Student: The target is a DUF3168 domain-containing protein from Alphaproteobacteria. Its site lies mostly on beta strands and mixes charged and hydrophobic side chains.

The target sequence is: MSAELAFQAGLLGHLSASPSVQGVFGHPARLFDRAPGGIAYPFVSLGRGESESADGDGVDLIEHRLTLHVWGRRDDADSVKTGIGALRKALRAGVPELDGAWRCVTCHVVYADVFSASDSRLLHALVRVRALIEAG

The starting antibody Fv is: VH: QVQLVQSGAEVKKPGASVKVSCKAFGYTFTDYAMHWVRQAPGQGLEWVGWIFPEFGYTRYAQKFQGRVTMTRDTSISTAYMELSRLRSDDTAVYYCARDKFELFGGGLDYWGQGTMVTVSS VL: DIQMTQSPSSVSASVGDRVTIACQASQSISNYLNWYQQRPGKAPQLLIYKASTLQSGVPSRFSGSGSGTDFTLTINSLQPEDFATYYCQQGLSTPYTFGGGTKLEIK

Computed backbone of the complex, before any changes:
């Protein structure tokens, strides 16, 4: 399993288990690699991931960046902002556990902003997560 | 090979508008934010704004808010910057530049050649 | 808006010298600091991002350091092609402001 796939799966599992994430995105939490049609708001879908080597002497490290998309209704504007807060809180509580070949060393939100989507009834947050991943 | 090619130089009178284009080659246009930066003759760099081509979202520096509009045409991988109500102090080279990361502020790794806009009566 | 202050505004140096250029932000920007080189008549080129990470293809004689408000670009063993203007830029929040530039001239 690649570091990228292990991180995506671990991140979704970590966030889905968070009570703060569940409080905003439901139980089970509405977090998806690819959102199904007709899903209720708010929800999170995965965006583009990027990887870069961050090796040091004797340590194989990968810096990984992943965009999360938070979608919510404009008439429930607090849901998207509260959702961003919940994602930050879940990552402050701990790092995702990854499949046994990989170890997440750090993981946190480094960017978040909220936009009006092209559908004027929706809000869309772009949230970037940065992680350092070590071969274990 | 990543390349950004801008439209040619323009001479405008005060009060007019200018629209500069920036065509992207060698990468997936919708994956990266496009910034616009200007440089008045003999002066430093000034950030104008950015557009995220996938969704068309923009953010502008406050001094340009209300006068600048950034758009894109994803079918031809081209970004545009339109500046209206031109003044003589808008005379500058206008650059488009790609953000190296999908999200913003991570460094402008490829730049267009620049478009000189001259505003004179 | 976050103000970026570069010093010095110009510096004269000889080939082989070590030069440092400082950049100061008006508030903490963590490590969201980029450095650019601009040769006369050319577009800027990215040298360093995230305060200390060299852009691909940039020679190792360039290095960046700092976090928070105080940042430094260092050029070890200057080469003839290094005589240019250098800009810092904060990448934390819009507007993504640039420093005023530092012109590096041959002595």
């Amino acid at each position: 399993m690649s570091a990228e796939l292990a991180f995506q799966a671990g991140l979704l599992g970590h966030l889905s288990a968070s009570p703060s994430v569940q409080g905003v995105f439901g139980h089970p939490a509405r977090l998806f690699d690819r959102a199904p049609g007709g899903i209720a708001y708010p929800f999170v879908s995965l965006g583009r991931g990027e990887s870069e080597s961050a090796d040091g002497d004797g340590v194989d490290l990968i810096e990984h960046r992943l965009t999360l998309h938070v979608w919510g209704r404009r008439d429930d504007a607090d849901s998207v902002k509260t959702g961003i807060g919940a994602l930050r809180k879940a990552l402050r509580a701990g790092v995702p556990e990854l499949d046994g070949a990989w170890r997440c060393v750090t993981c946190h939100v480094v960017y978040a902003d909220v936009f009006s989507a092209s559908d004027s009834r929706l809000l869309h947050a772009l949230v970037r997560v940065r992680a350092l991943i070590e071969a274990g | 090979q990543v390349q950004l090619v801008q439209s040619g130089a323009e001479v405008k009178k005060p009060g007019a508008s200018v629209k500069v284009s920036c065509k992207a080659f060698g990468y997936t246009f919708t994956d990266y934010a496009m910034h616009w930066v200007r440089q008045a003759p003999g002066q430093g760099l000034e950030w104008v704004g950015w557009i995220f081509p996938e969704f068309g979202y923009t953010r502008y520096a406050q001094k340009f808010q209300g006068r600048v509009t950034m758009t894109r045409d994803t079918s031809i991988s081209t970004a545009y910057m339109e500046l209206s109500r031109l003044r003589s102090d808008d005379t500058a080279v206008y650059y488009c530049a790609r953000d190296k990361f999908e999200l913003f502020g991570g460094g402008l790794d490829y730049w267009g050649q620049g478009t000189m806009v001259t505003v004179s009566s | 808006d976050i103000q970026m202050t570069q010093s010095p505004s110009s510096v004269s140096a000889s080939v082989g010298d070590r030069v440092t250029i400082a950049c100061q932000a008006s508030q903490s920007i963590s490590n969201y600091l980029n450095w650019y080189q601009q040769r006369p008549g050319k577009a800027p080129q990215l040298l360093i991002y995230k305060a200390s990470t060299l852009q691909s293809g940039v020679p190792s004689r360039f290095s960046g350091s700092g976090s928070g408000t105080d940042f430094t670009l260092t050029i070890n063993s200057l080469q003839p092609e290094d005589f240019a203007t250098y800009y810092c830029q904060q990448g934390l929040s819009t507007p993504y402001t640039f420093g005023g530039g530092t012109k590096l001239e041959i002595k």

How should I read its variants?

Tutor: H: and L: mark the binder's heavy and light chains, each numbered sequentially, and target residues have no prefix. Each candidate is compared with the parent, the best design so far. All structures and binding effects are computed and would need experimental confirmation.

Student: Suppose H:F52I+H:E102I were present. Would this be a poorer binder?

Tutor: No, a better one is predicted, and it becomes the parent. H:I102 gives up a hydrogen bond to T67 but keeps its R48 contact and adds packing and a backbone hydrogen bond with R128. Removing a negative charge beside E50 plausibly helps, though position 52 changes too, loosening its contact with L126.

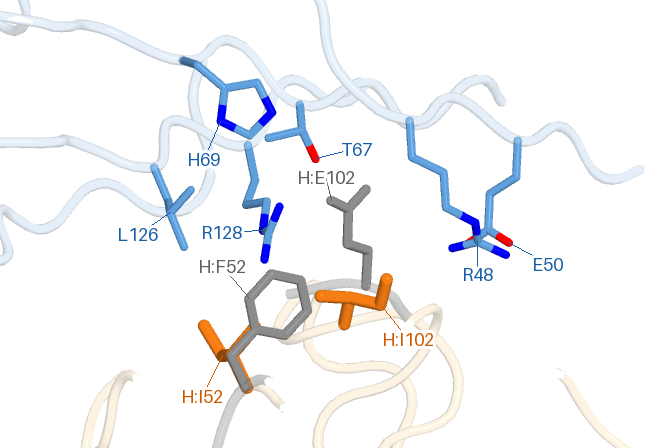
H:E102I and H:F52I near R48, E50, L126 and R128, with old side chains gray, new ones orange and target residues blue. These views use one predicted model apiece and draw its polar contacts as dashes; a bond that most other predictions lack is treated as absent in the text.

Student: Could H:Y57D+H:F101L+L:Y96R boost affinity?

Tutor: No, a sharp loss of binding is predicted. In the parent, H:Y57 lies against F115, A117 and H124, H:F101 meets R65, and L:Y96 grazes Y111. The candidate cannot be placed reliably, so lost aromatic packing is only a possible cause.

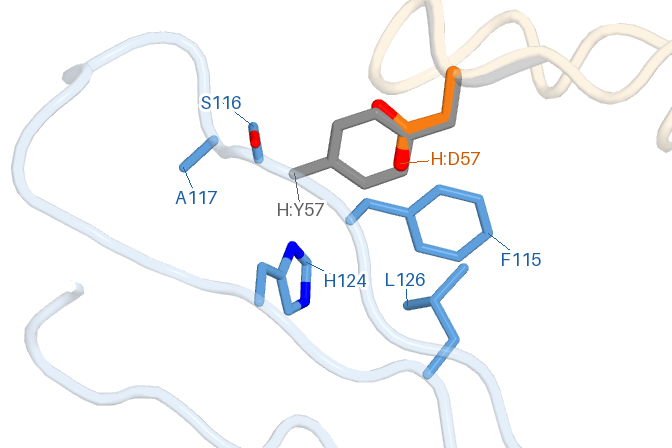
H:Y57D overlaid on the parent's pose, near F115, A117 and H124.

Student: Is the H:T58F+L:K50R variant a weaker or stronger partner?

Tutor: Neither, by prediction, so the parent stays. Position 58 only brushes F115 either way. L:R50 keeps the lysine's salt bridge to E63 and loses the one to E52, with no evident net cost.

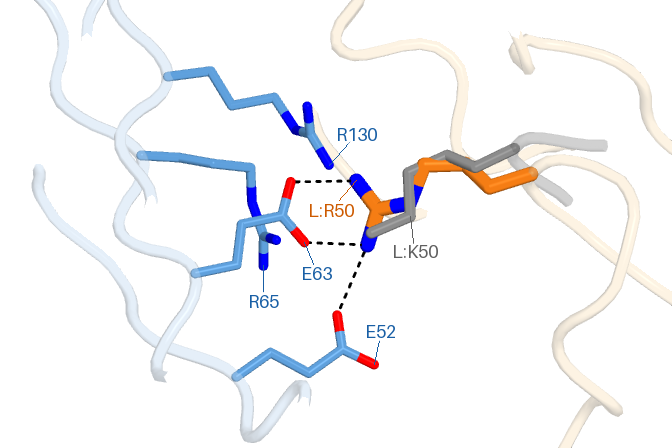
L:K50R among E52, E63, R65 and R130.

Student: Will H:R59N+H:I102K let the binder engage more strongly?

Tutor: No, far weaker binding is expected, and no dependable complex emerges. Asparagine cannot reproduce H:R59's salt bridge to D113, while lysine would bring positive charge beside R48 and R128. Either could hurt.

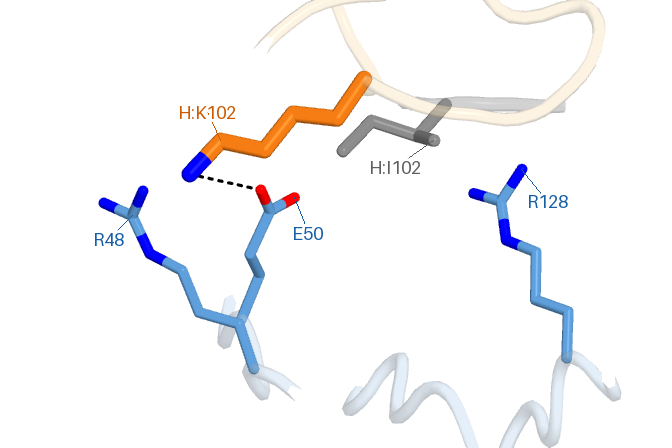
H:I102K beside R48, E50 and R128.

Student: Suppose we had H:W50L+H:R59L+H:F104Y. Would binding be poorer?

Tutor: Yes, much poorer, as modelled. The parent's H:W50 and H:R59 both rest on F115, and H:F104 contacts R65, V110, R128 and V129. The leucines may cover F115 poorly, but the new geometry is too uncertain to assign blame.

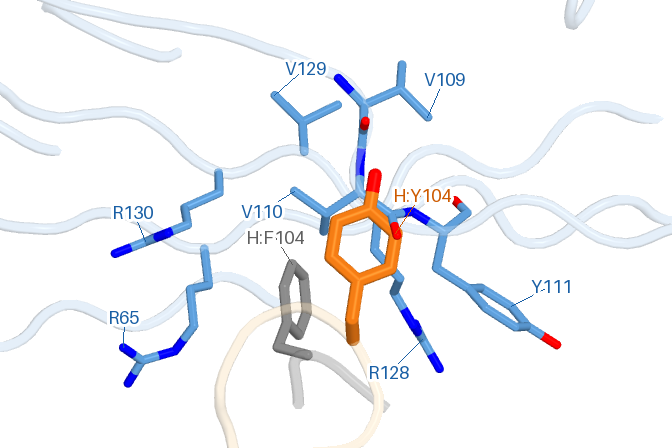
H:F104Y overlaid on the parent's pose, near R65, V110, R128 and V129.

Student: Could H:Y57R+H:L103I improve binding?

Tutor: No, a large drop is predicted. Arginine removes the tyrosine's ring and its hydrogen bond to H124, and isoleucine reshapes the side chain touching Y111. Where the new residues would sit is unresolved.

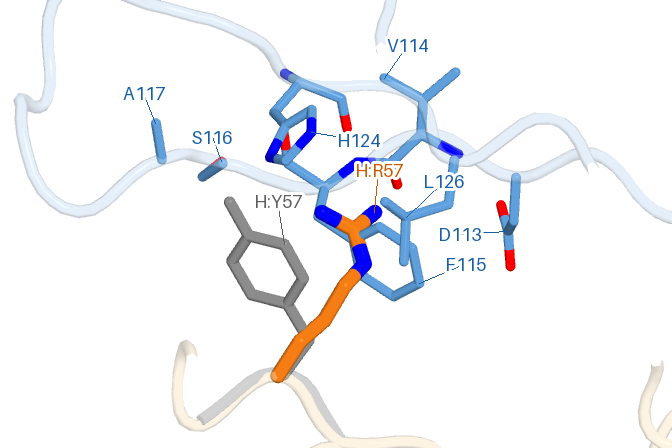
H:Y57R overlaid on the parent's pose, near F115, A117 and H124.

Student: Does H:Y57F+L:Y32K make a weaker or stronger partner?

Tutor: Much weaker, the prediction suggests, with no trustworthy placement. Phenylalanine keeps the ring but lacks the hydroxyl that probably bonds to H124. However, L:Y32 skims V110 and R130, so a lysine there might also be repelled by R130.

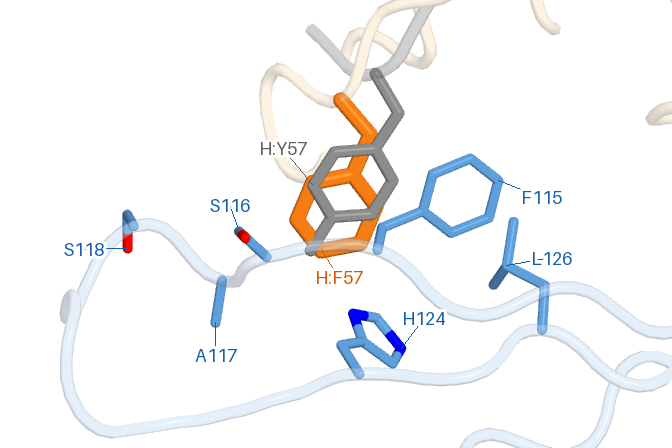
H:Y57F beside F115, A117 and H124.

Student: Will H:F55Y+H:Y57F+H:I102E strengthen engagement?

Tutor: No, it is expected to weaken it greatly. It adds a hydroxyl where H:F55 meets H69 and H124, removes one from H:Y57, and restores the starting acid near E50. Without a reliable structure, these effects remain entangled.

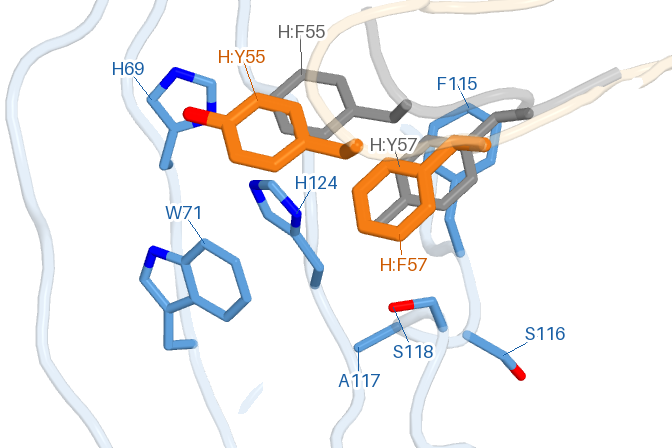
H:Y57F and H:F55Y near H69, F115 and H124.

Student: Suppose H:F101W+H:I102Y were present. Would the binder be poorer?

Tutor: No, it is predicted to be better, and becomes the parent. H:W101 still lies on R65 and H:Y102 on R48, although position 102 loses its R128 contacts. Nearby, H:L103 gains T67 and L126, and H:F104 trades V129 for Y111, so the loop as a whole may sit better.

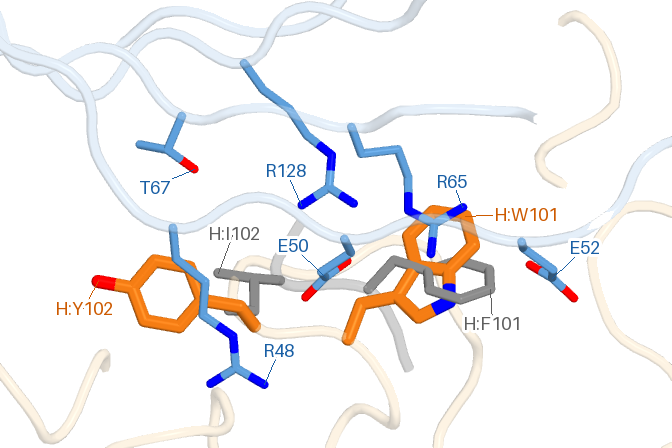
H:I102Y and H:F101W near R48, R65 and R128.

Student: Could H:W101S+L:Y49H raise affinity?

Tutor: No, the computed affinity is lower. Serine hardly reaches R65, where tryptophan offers a broad ring, and histidine loses L:Y49's hydrogen bond to E52. Both losses may contribute.

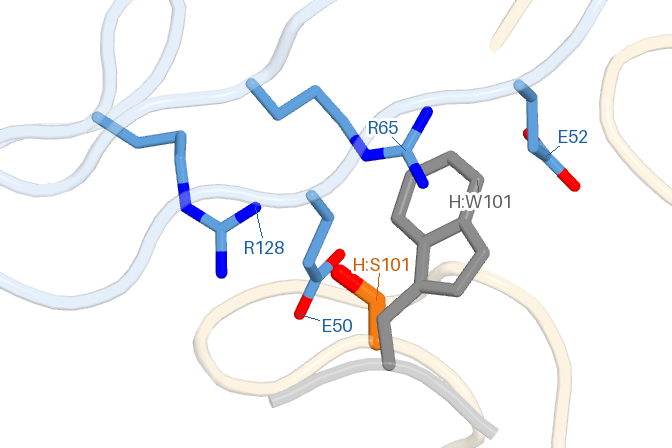
H:W101S near E50, R65 and R128.

Student: Is H:T58M+H:R59N a weaker or stronger partner?

Tutor: Far weaker, as computed. H:N59 loses the salt bridge to D113, the hydrogen bond to V114's backbone and the packing against F115. H:Y102 and H:L103 also shed packing contacts. Since position 58 stays marginal, losing the arginine is the likelier cause.

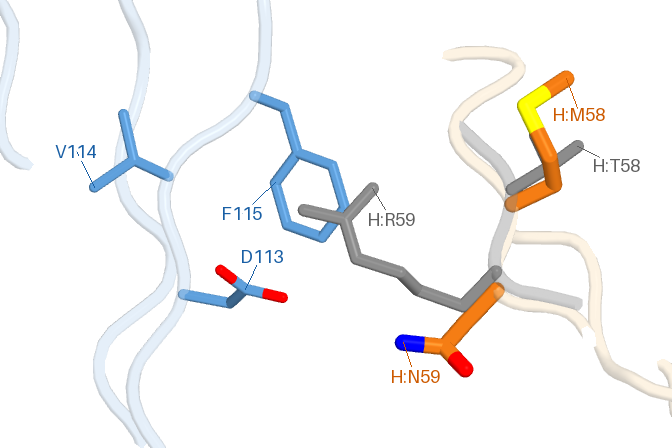
H:R59N and H:T58M beside D113, V114 and F115.

Student: Will H:L103Y+L:G91S let the binder engage more strongly?

Tutor: Yes, more strongly by prediction, and both replacements carry forward. H:Y103 retains T67 and L126, while L:S91, like the glycine, makes no lasting target contact. H:Y102 gains packing with E50 and a backbone hydrogen bond to R128, and H:F104 reaches L126. That may outweigh the contacts H:D31 loses with R48.

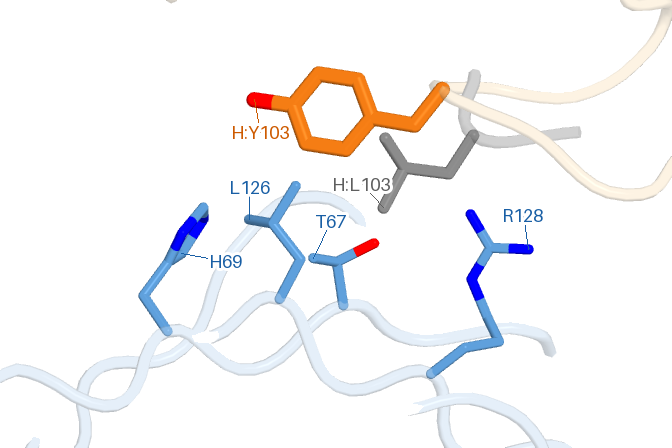
H:L103Y near T67, H69, L126 and R128.

Student: Suppose H:Y103S+L:Y49T were introduced. Would binding suffer?

Tutor: Yes, severely, in the model. Serine gives up T67 and L126, threonine no longer reaches E52, and H:W50 comes off F115. The short side chains seem unable to span the gaps the tyrosines fill.

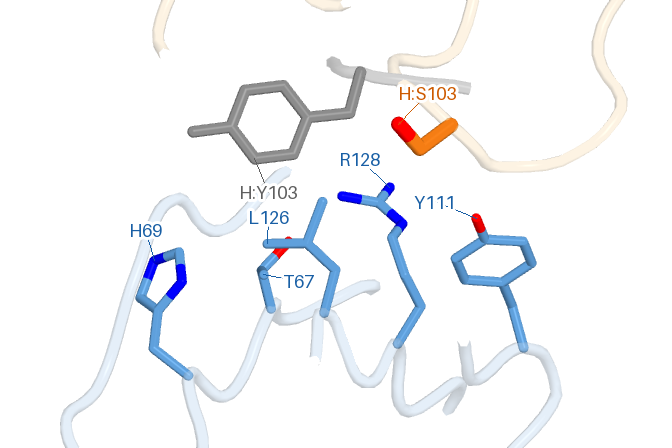
H:Y103S near T67, Y111, L126 and R128.

Student: Could H:Y57M+H:F104W boost affinity?

Tutor: No, a steep fall is predicted, with no clear binding arrangement. Methionine lacks the tyrosine's ring and hydroxyl, and tryptophan may be too bulky where H:F104 fits against Y111, L126 and R128.

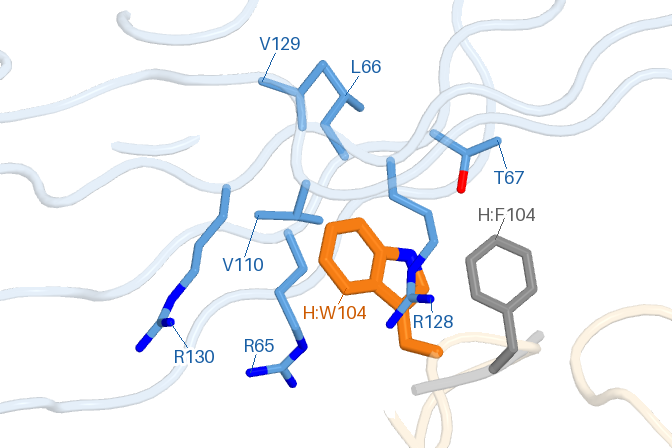
H:F104W near R65, V110 and R128.

Student: Is H:W101F+H:Y102I+L:Y32D a weaker or stronger partner?

Tutor: Stronger, the prediction suggests, making it the parent. H:F101 keeps R65, and H:I102 keeps the packing with R48 and E50 and the backbone hydrogen bonds to E50 and R128. L:D32 loses the tyrosine's contacts with V110 and R130. The contacts do not explain this gain.

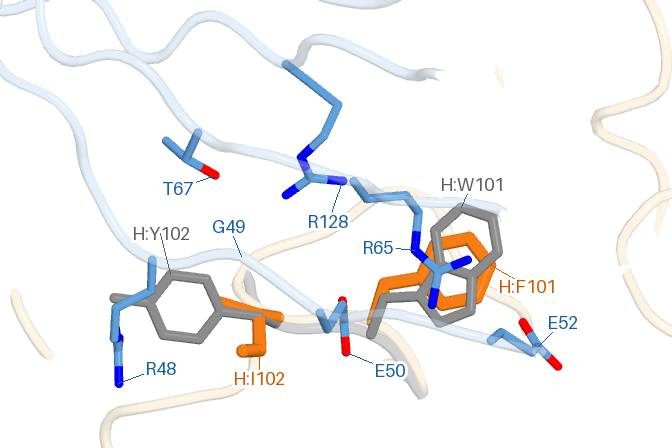
H:Y102I and H:W101F near R48, E50, R65 and R128.

Student: Which design is best overall?

Tutor: The one carrying H:F52I+H:E102I+H:L103Y+L:Y32D+L:G91S, predicted to bind far better than the start, with a confidently modelled interface.

Its sequence is: VH: QVQLVQSGAEVKKPGASVKVSCKAFGYTFTDYAMHWVRQAPGQGLEWVGWIIPEFGYTRYAQKFQGRVTMTRDTSISTAYMELSRLRSDDTAVYYCARDKFIYFGGGLDYWGQGTMVTVSS VL: DIQMTQSPSSVSASVGDRVTIACQASQSISNDLNWYQQRPGKAPQLLIYKASTLQSGVPSRFSGSGSGTDFTLTINSLQPEDFATYYCQQSLSTPYTFGGGTKLEIK

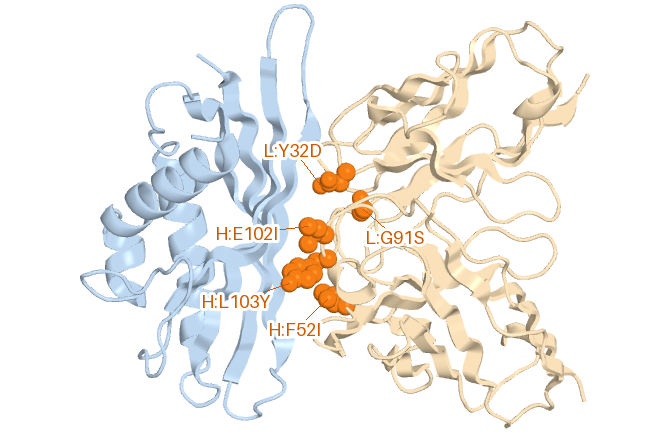
The final complex, with the target pale blue, the binder pale orange and side chains that differ from the start as orange spheres.

Student: What does this target want from a binder?

Tutor: The predictions favor H:W50, H:Y57 and H:R59 around F115, with the tyrosine bonding to H124 and the arginine pairing with D113. In the heavy chain's third loop, they favor an aromatic ring at H:101 against R65, an uncharged isoleucine or tyrosine at H:102, H:Y103 over T67, H69 and L126, and H:F104 against Y111, L126 and R128. Polar partners complete the interface: H:D31 and H:E54 for R48, L:K50 for E52 and E63, and L:Y49 for E52.

They disfavor replacing H:Y57, H:R59 or H:F104, placing either charge at H:102, and shrinking H:101 or H:103 to serine. Because every candidate combines replacements, these preferences for single positions remain inferences.